Interviewer: This site mixes greasy leucines and isoleucines with charged and polar side chains, and a binder has to accommodate both. It belongs to YhcF, a GntR-family DNA-binding transcriptional regulator from Micrococcales.

The target sequence is: MGALGLPSEQIAGQLRARILSGGIAAGERVPPVRQLARDLGVATGTVQKAYKQLESEGLLVSRAGGGTRVSAAITAPPVEVLKAARSLAELASGRGLSLDEALAAVRASWPAD

The starting minibinder, 82 residues long, is: GPEEQIRELGRAAAAQDPDDPSSPMSMDLAMDLLNGQFSEHADEVSLDVTREILAEVASNSYLRPRARRLLRNIEARHRRRQ

The predicted pose of the binder on its target:
Amino acid sequence: MGALGLPSEQIAGQLRARILSGGIAAGERVPPVRQLARDLGVATGTVQKAYKQLESEGLLVSRAGGGTRVSAAITAPPVEVLKAARSLAELASGRGLSLDEALAAVRASWPAD
Amino acid sequence: GPEEQIRELGRAAAAQDPDDPSSPMSMDLAMDLLNGQFSEHADEVSLDVTREILAEVASNSYLRPRARRLLRNIEARHRRRQ
Repeated sequence: MGALGLPSEQIAGQLRARILSGGIAAGERVPPVRQLARDLGVATGTVQKAYKQLESEGLLVSRAGGGTRVSAAITAPPVEVLKAARSLAELASGRGLSLDEALAAVRASWPAD
Repeated sequence: GPEEQIRELGRAAAAQDPDDPSSPMSMDLAMDLLNGQFSEHADEVSLDVTREILAEVASNSYLRPRARRLLRNIEARHRRRQ
């Protein structure tokens, strides 16, 4: 097997994060399956499965002849929340914290109901 | 194993054409995947190998700032865990 062993779930997960954070905008076209597979060095079936998963979640929409796009219904968080999250991620990762440690810090700081 | 998987992703990422107008999303995604793979396999890939892979990724001018930042973060993680 000369292709990358990346599971389709990891590709879907990274795309989901970009879609939900507004890094790929609502209505924006994602690359065709074959192009992305070539660019990532993975099998086309791996990318196809990831796109299919995201379609089932309502995050991607395919049109005959029109390609695959981020759903127009997606609403990213307010820009100031995204900026704060980026700042936290940069600070925590620069200090050597794992993602889990950074998330624990956010959880510990979250206001009680 | 995980080292070879990450090397292949890094090689594919580095090979993308930074001037192709369709490439930025693929390159950004490749960098996100690299970040995730290094995090998932932190105990399985040495710092020397990480430096080698990210130096190759940094040969791509579009990816260079993110590759250098990721390396710094991984180095900080190694220092903190020591």

What kind of evidence do we have?

Designer: Every structure and binding outcome here is computed, and none is measured.

Interviewer: The first round changes the binder's Q to L at position 37. Does it attach better?

Designer: No, it is predicted to attach about as before. This helix 2 residue still rests against target L6 but loses its hydrogen bond to target Q10. Binder Q5 gains one to the backbone of target G5, perhaps compensating. The starting design remains the current lead.

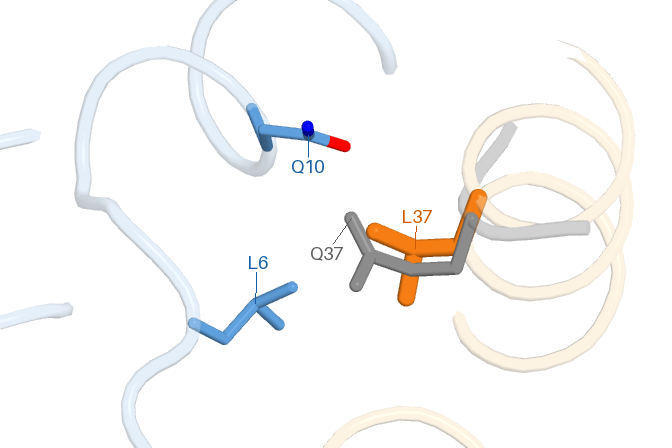
Q to L at position 37 beside target L6 and Q10, with the old side chain gray, the new one orange and target residues blue. Each close-up shows one of several predicted models, with close polar atoms joined by dashes; a bond that most other predictions lack is treated as absent in the text.

Interviewer: What is the net effect of Q to N at position 16?

Designer: No net effect is predicted. The shorter amide in this loop still touches target D39 and hydrogen-bonds to its backbone.

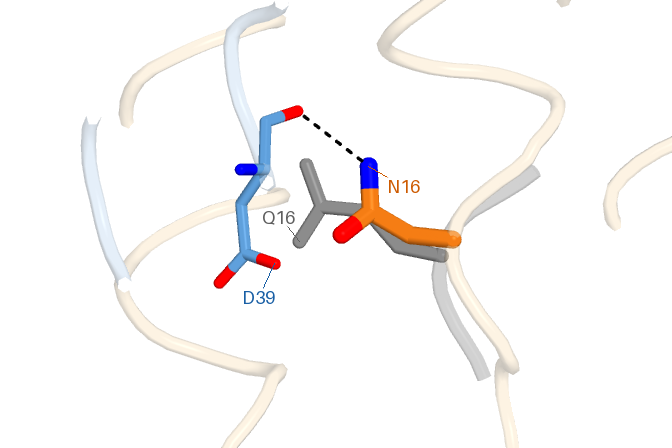
Q to N at position 16, with target D39.

Interviewer: Would D to Y at position 28, with L to H at position 33, strengthen the grip?

Designer: No, the predicted grip is far weaker, with no reliable placement of the binder. In the current lead, D28 touches target R18, while L33 nestles among target L6, Q10, I11, Q14 and L40. Polar histidine may suit that partly greasy pocket poorly, but either substitution could be responsible.

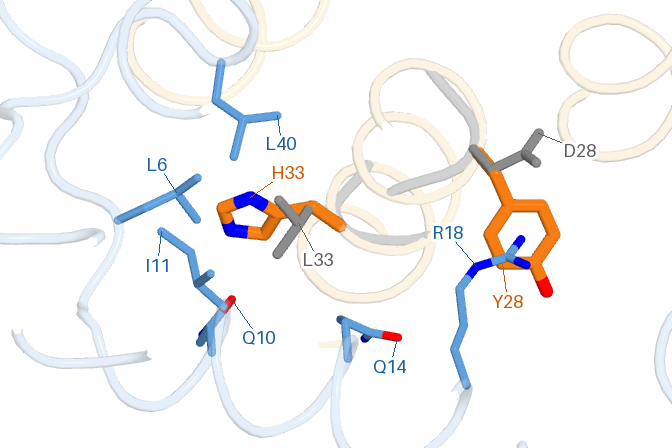
L to H at position 33 and D to Y at position 28, overlaid on the earlier pose, with target L6, I11, R18 and L40.

Interviewer: What follows from L to Q at position 33 alone?

Designer: Predicted binding becomes far weaker, again without a dependable pose. Leucine's nonpolar contact with target L6, I11 and L40 seems to be something an amide cannot replace.

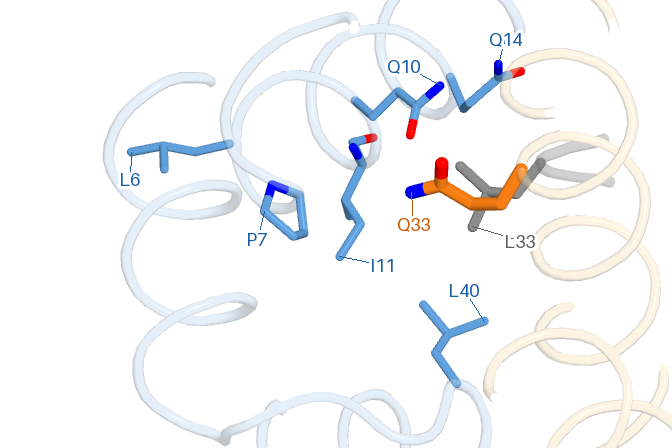
L to Q at position 33, with target L6, Q10, I11, Q14 and L40.

Interviewer: Is Q to D at position 16, plus M to L at position 25, worse than the current lead?

Designer: Yes, it is predicted to bind worse. Aspartate loses the backbone hydrogen bond and puts a negative charge beside target D39. Leucine 25, on helix 2, keeps target I24 and P31 but loses E28 and V30. Repulsion and reduced packing are both plausible causes.

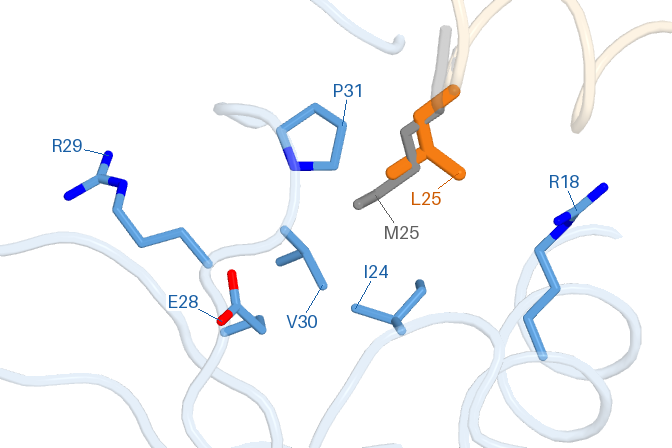
M to L at position 25, with target I24, E28, V30 and P31.

Interviewer: Does the binder attach better after R to P at position 80?

Designer: No, it is expected to attach less well. The helix 4 arginine lies against target G96 and L97 and forms a salt bridge with target E101. Proline makes no lasting contact and may also disturb the helix.

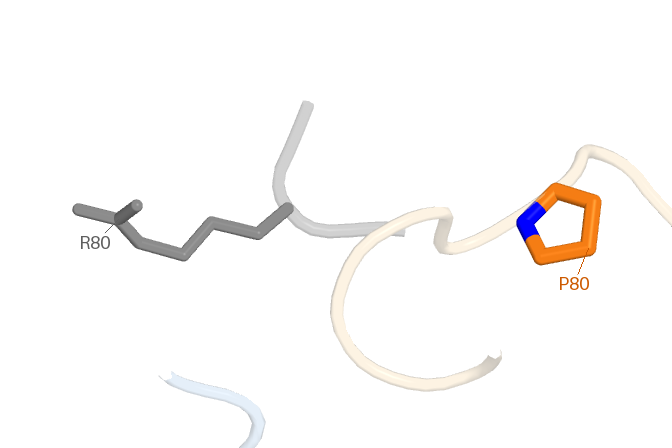
R to P at position 80, with the old binder overlaid on the new pose.

Interviewer: How does L to M at position 33 come out on balance?

Designer: As a net loss in predicted binding. Methionine retains target I11, Q14 and L40 but loses L6 and Q10, suggesting that leucine's branched shape matters along with its greasiness.

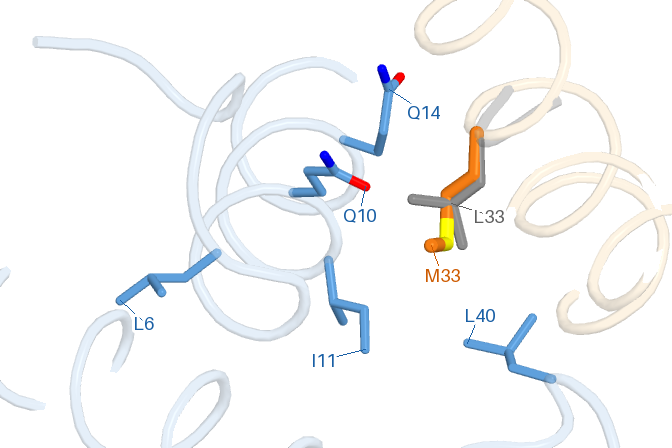
L to M at position 33, with target L6, Q10, I11, Q14 and L40.

Interviewer: Would Q to L at position 16 tighten the hold?

Designer: Yes, predicted binding strengthens, and this becomes the current lead. Leucine stays against target D39 without glutamine's hydrogen bond to its backbone. Elsewhere, binder S22 loses a hydrogen bond to target Q35, and binder M25 leaves target E28. These contacts do not explain the gain.

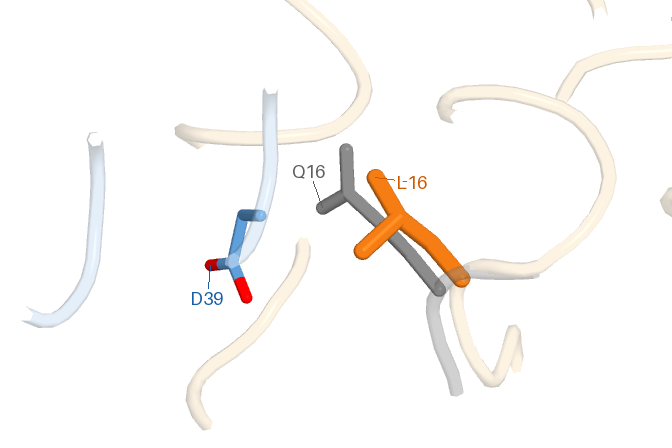
Q to L at position 16, with target D39.

Interviewer: What consequence does D to M at position 28 have?

Designer: Predicted binding is essentially unchanged, so aspartate stays. Methionine keeps contact with target R18 and adds target I24, but removing a negative charge near arginine may offset that.

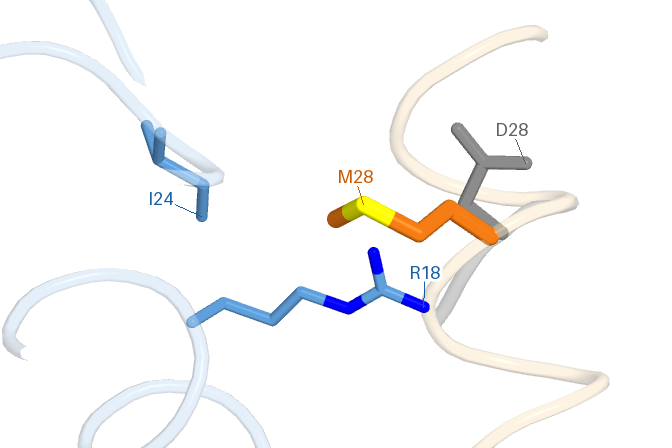
D to M at position 28, with target R18 and I24.

Interviewer: This round pairs L to M at position 9 with S to Y at position 26. Is it worse?

Designer: Yes, modelled binding is worse. Binder residue 9, on helix 1, moves from target L6 to V42. Residue 26 gives up its hydrogen bond to target D39 and meets target P31 and L36 instead. The binder shifts, possibly to accommodate tyrosine, though neither substitution is tested alone.

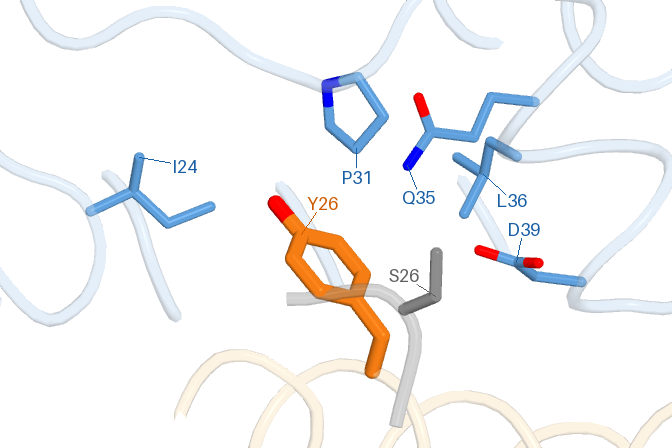
S to Y at position 26, with target P31, L36 and D39.

Interviewer: With L to F at position 16 and R to M at position 77, does it attach better?

Designer: No, it is predicted to attach less well. Residue 16 still touches target D39, residue 77 still touches target G96, and binder D28 even gains a salt bridge to target R18. The contacts leave this loss unexplained.

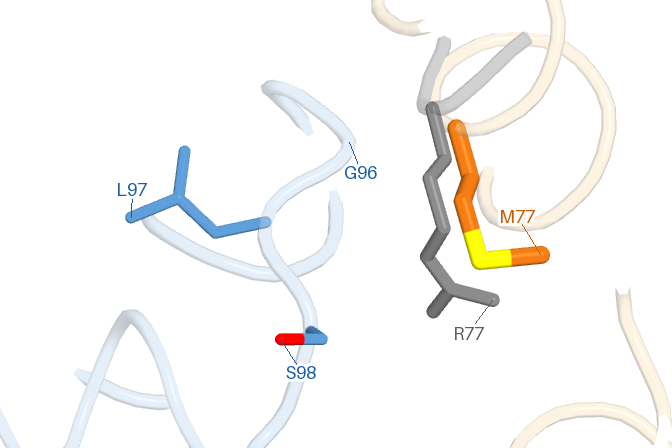
R to M at position 77, with target G96, L97 and S98.

Interviewer: What is the net effect of M to F at position 25 with Q to L at position 37?

Designer: A net gain in predicted binding, and both join L16 in the current lead. Phenylalanine keeps target I24, V30 and P31 and also reaches L15 and L36. Leucine 37 again keeps target L6 and loses the bond to target Q10. Since that substitution alone is neutral in the starting design, the ring's fuller coverage of this hydrophobic patch is the likelier cause.

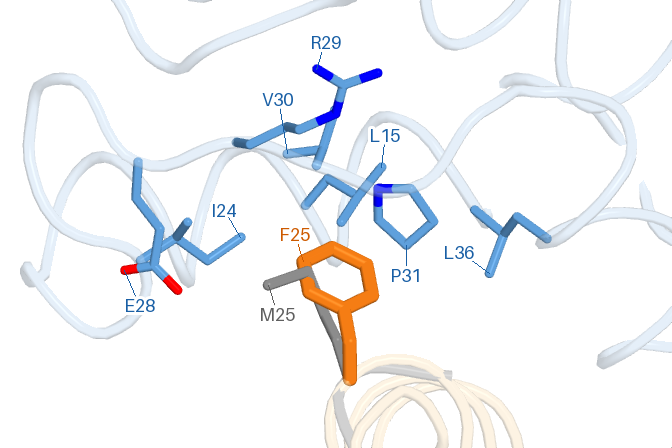
M to F at position 25, with target L15, I24, V30, P31 and L36.

Interviewer: Would D to E at position 48 and N to Y at position 73 strengthen the grip?

Designer: No, predicted binding stays roughly level, and neither is kept. Residue 48, on helix 3, has no persistent target contact either way. Tyrosine 73 still touches target S93 and adds G96, while its hydrogen bond moves from S93 to the backbone of target L97, apparently an even trade.

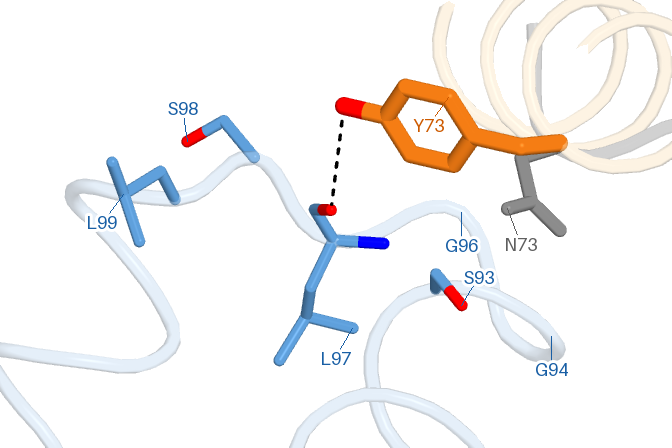
N to Y at position 73, with target S93, G96 and L97.

Interviewer: What happens with S to Q at position 23 and R to K at position 69?

Designer: Predicted binding becomes far weaker, and the binder's placement is uncertain. Neither original residue consistently touches the target, so the contacts offer no explanation.

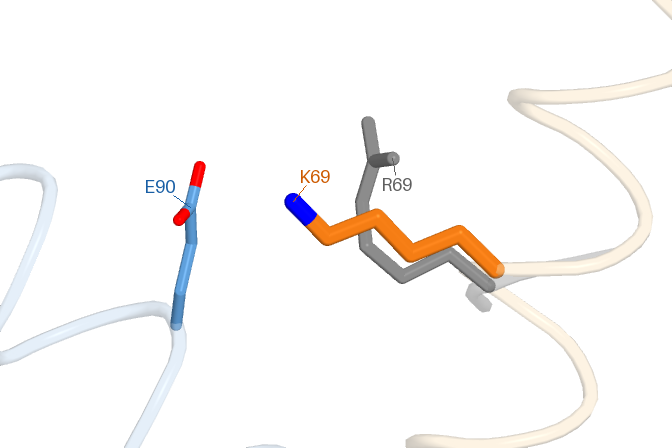
R to K at position 69, overlaid on the earlier pose, with target E90.

Interviewer: Is Q to M at position 5, together with R to K at position 69, worse than the current lead?

Designer: No, it is predicted to be about equivalent, and the lead stands. Methionine touches target G5 and L6 but loses glutamine's bond to the G5 backbone, while lysine gains a salt bridge to target E90. Lysine being tolerated here suggests that the previous round's loss comes from glutamine 23, or from that pairing.

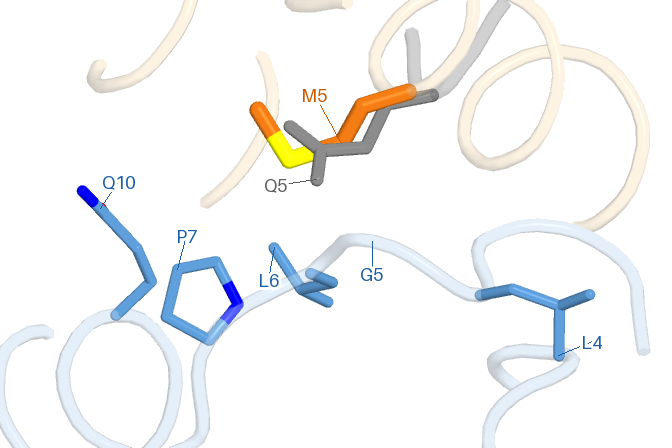
Q to M at position 5, with target G5 and L6.

Interviewer: Does E to S at position 8 improve attachment?

Designer: No, modelled attachment is much as before. Glutamate has no stable target contact, and serine only grazes target G2.

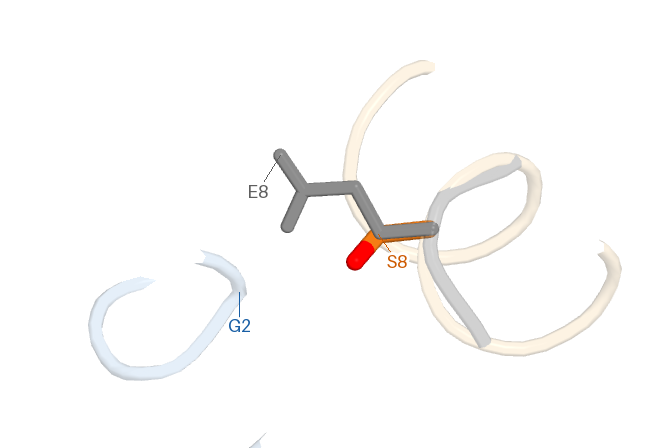
E to S at position 8, with target G2.

Interviewer: What is the overall effect of E to Q at position 40?

Designer: No net change is predicted. Acid and amide both hydrogen-bond to target Q10, so the charge seems dispensable.

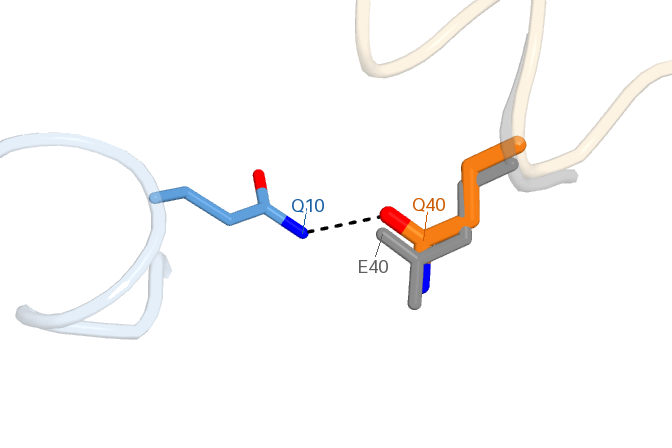
E to Q at position 40, with target Q10.

Interviewer: Would I to V at position 74 give a firmer grip?

Designer: No, computed binding stays about where it is. Neither side chain steadily engages the target. New contacts elsewhere, from binder E8 and L9 to target L4 and from binder R77 to target S98, bring no evident benefit.

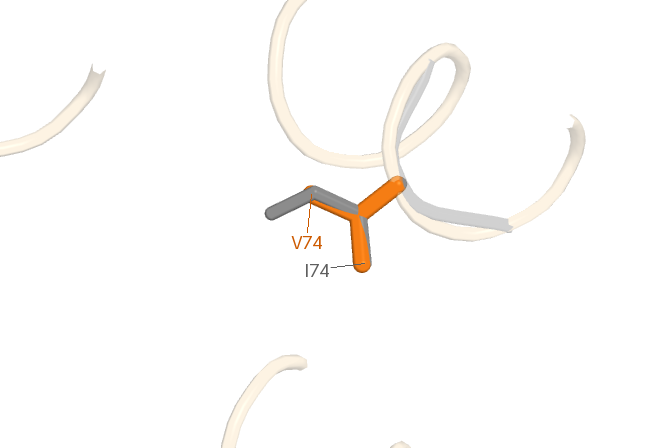
I to V at position 74 of the binder.

Interviewer: Which design comes out best overall?

Designer: The one carrying Q to L at position 16, M to F at position 25 and Q to L at position 37. It is predicted to bind better than the start, with a confidently modelled interface.

Its sequence is: GPEEQIRELGRAAAALDPDDPSSPFSMDLAMDLLNGLFSEHADEVSLDVTREILAEVASNSYLRPRARRLLRNIEARHRRRQ

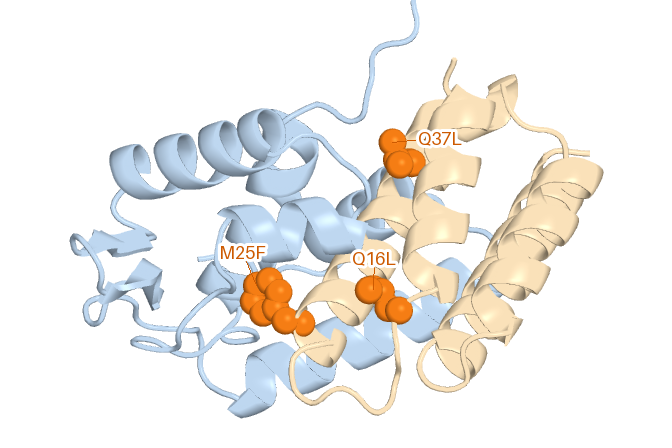
The final complex, with the target pale blue, the binder pale orange and side chains that differ from the start as orange spheres.

Interviewer: What does this target want from a binder?

Designer: The predictions favor a hydrophobic face on helix 2: phenylalanine at 25 against target L15, I24, V30, P31 and L36, and leucine at 33 among target L6, I11 and L40. Binder L29 sits between them, though it is never varied. At loop position 16, leucine is preferred to an amide, while 37 accepts leucine or glutamine.

Polar contacts surround that face. Binder S26 hydrogen-bonds to target D39, binder D32 pairs with target R18, and binder R80 pairs with target E101. Positions 8, 28, 40, 73 and 74 each tolerate a substitution without predicted gain.

The predictions argue against glutamine or even methionine at 33, and against proline at 80. With less certainty, because these come in paired substitutions, they also discourage histidine at 33, an acid or phenylalanine at 16, glutamine at 23, leucine at 25 and a bulky ring at 26.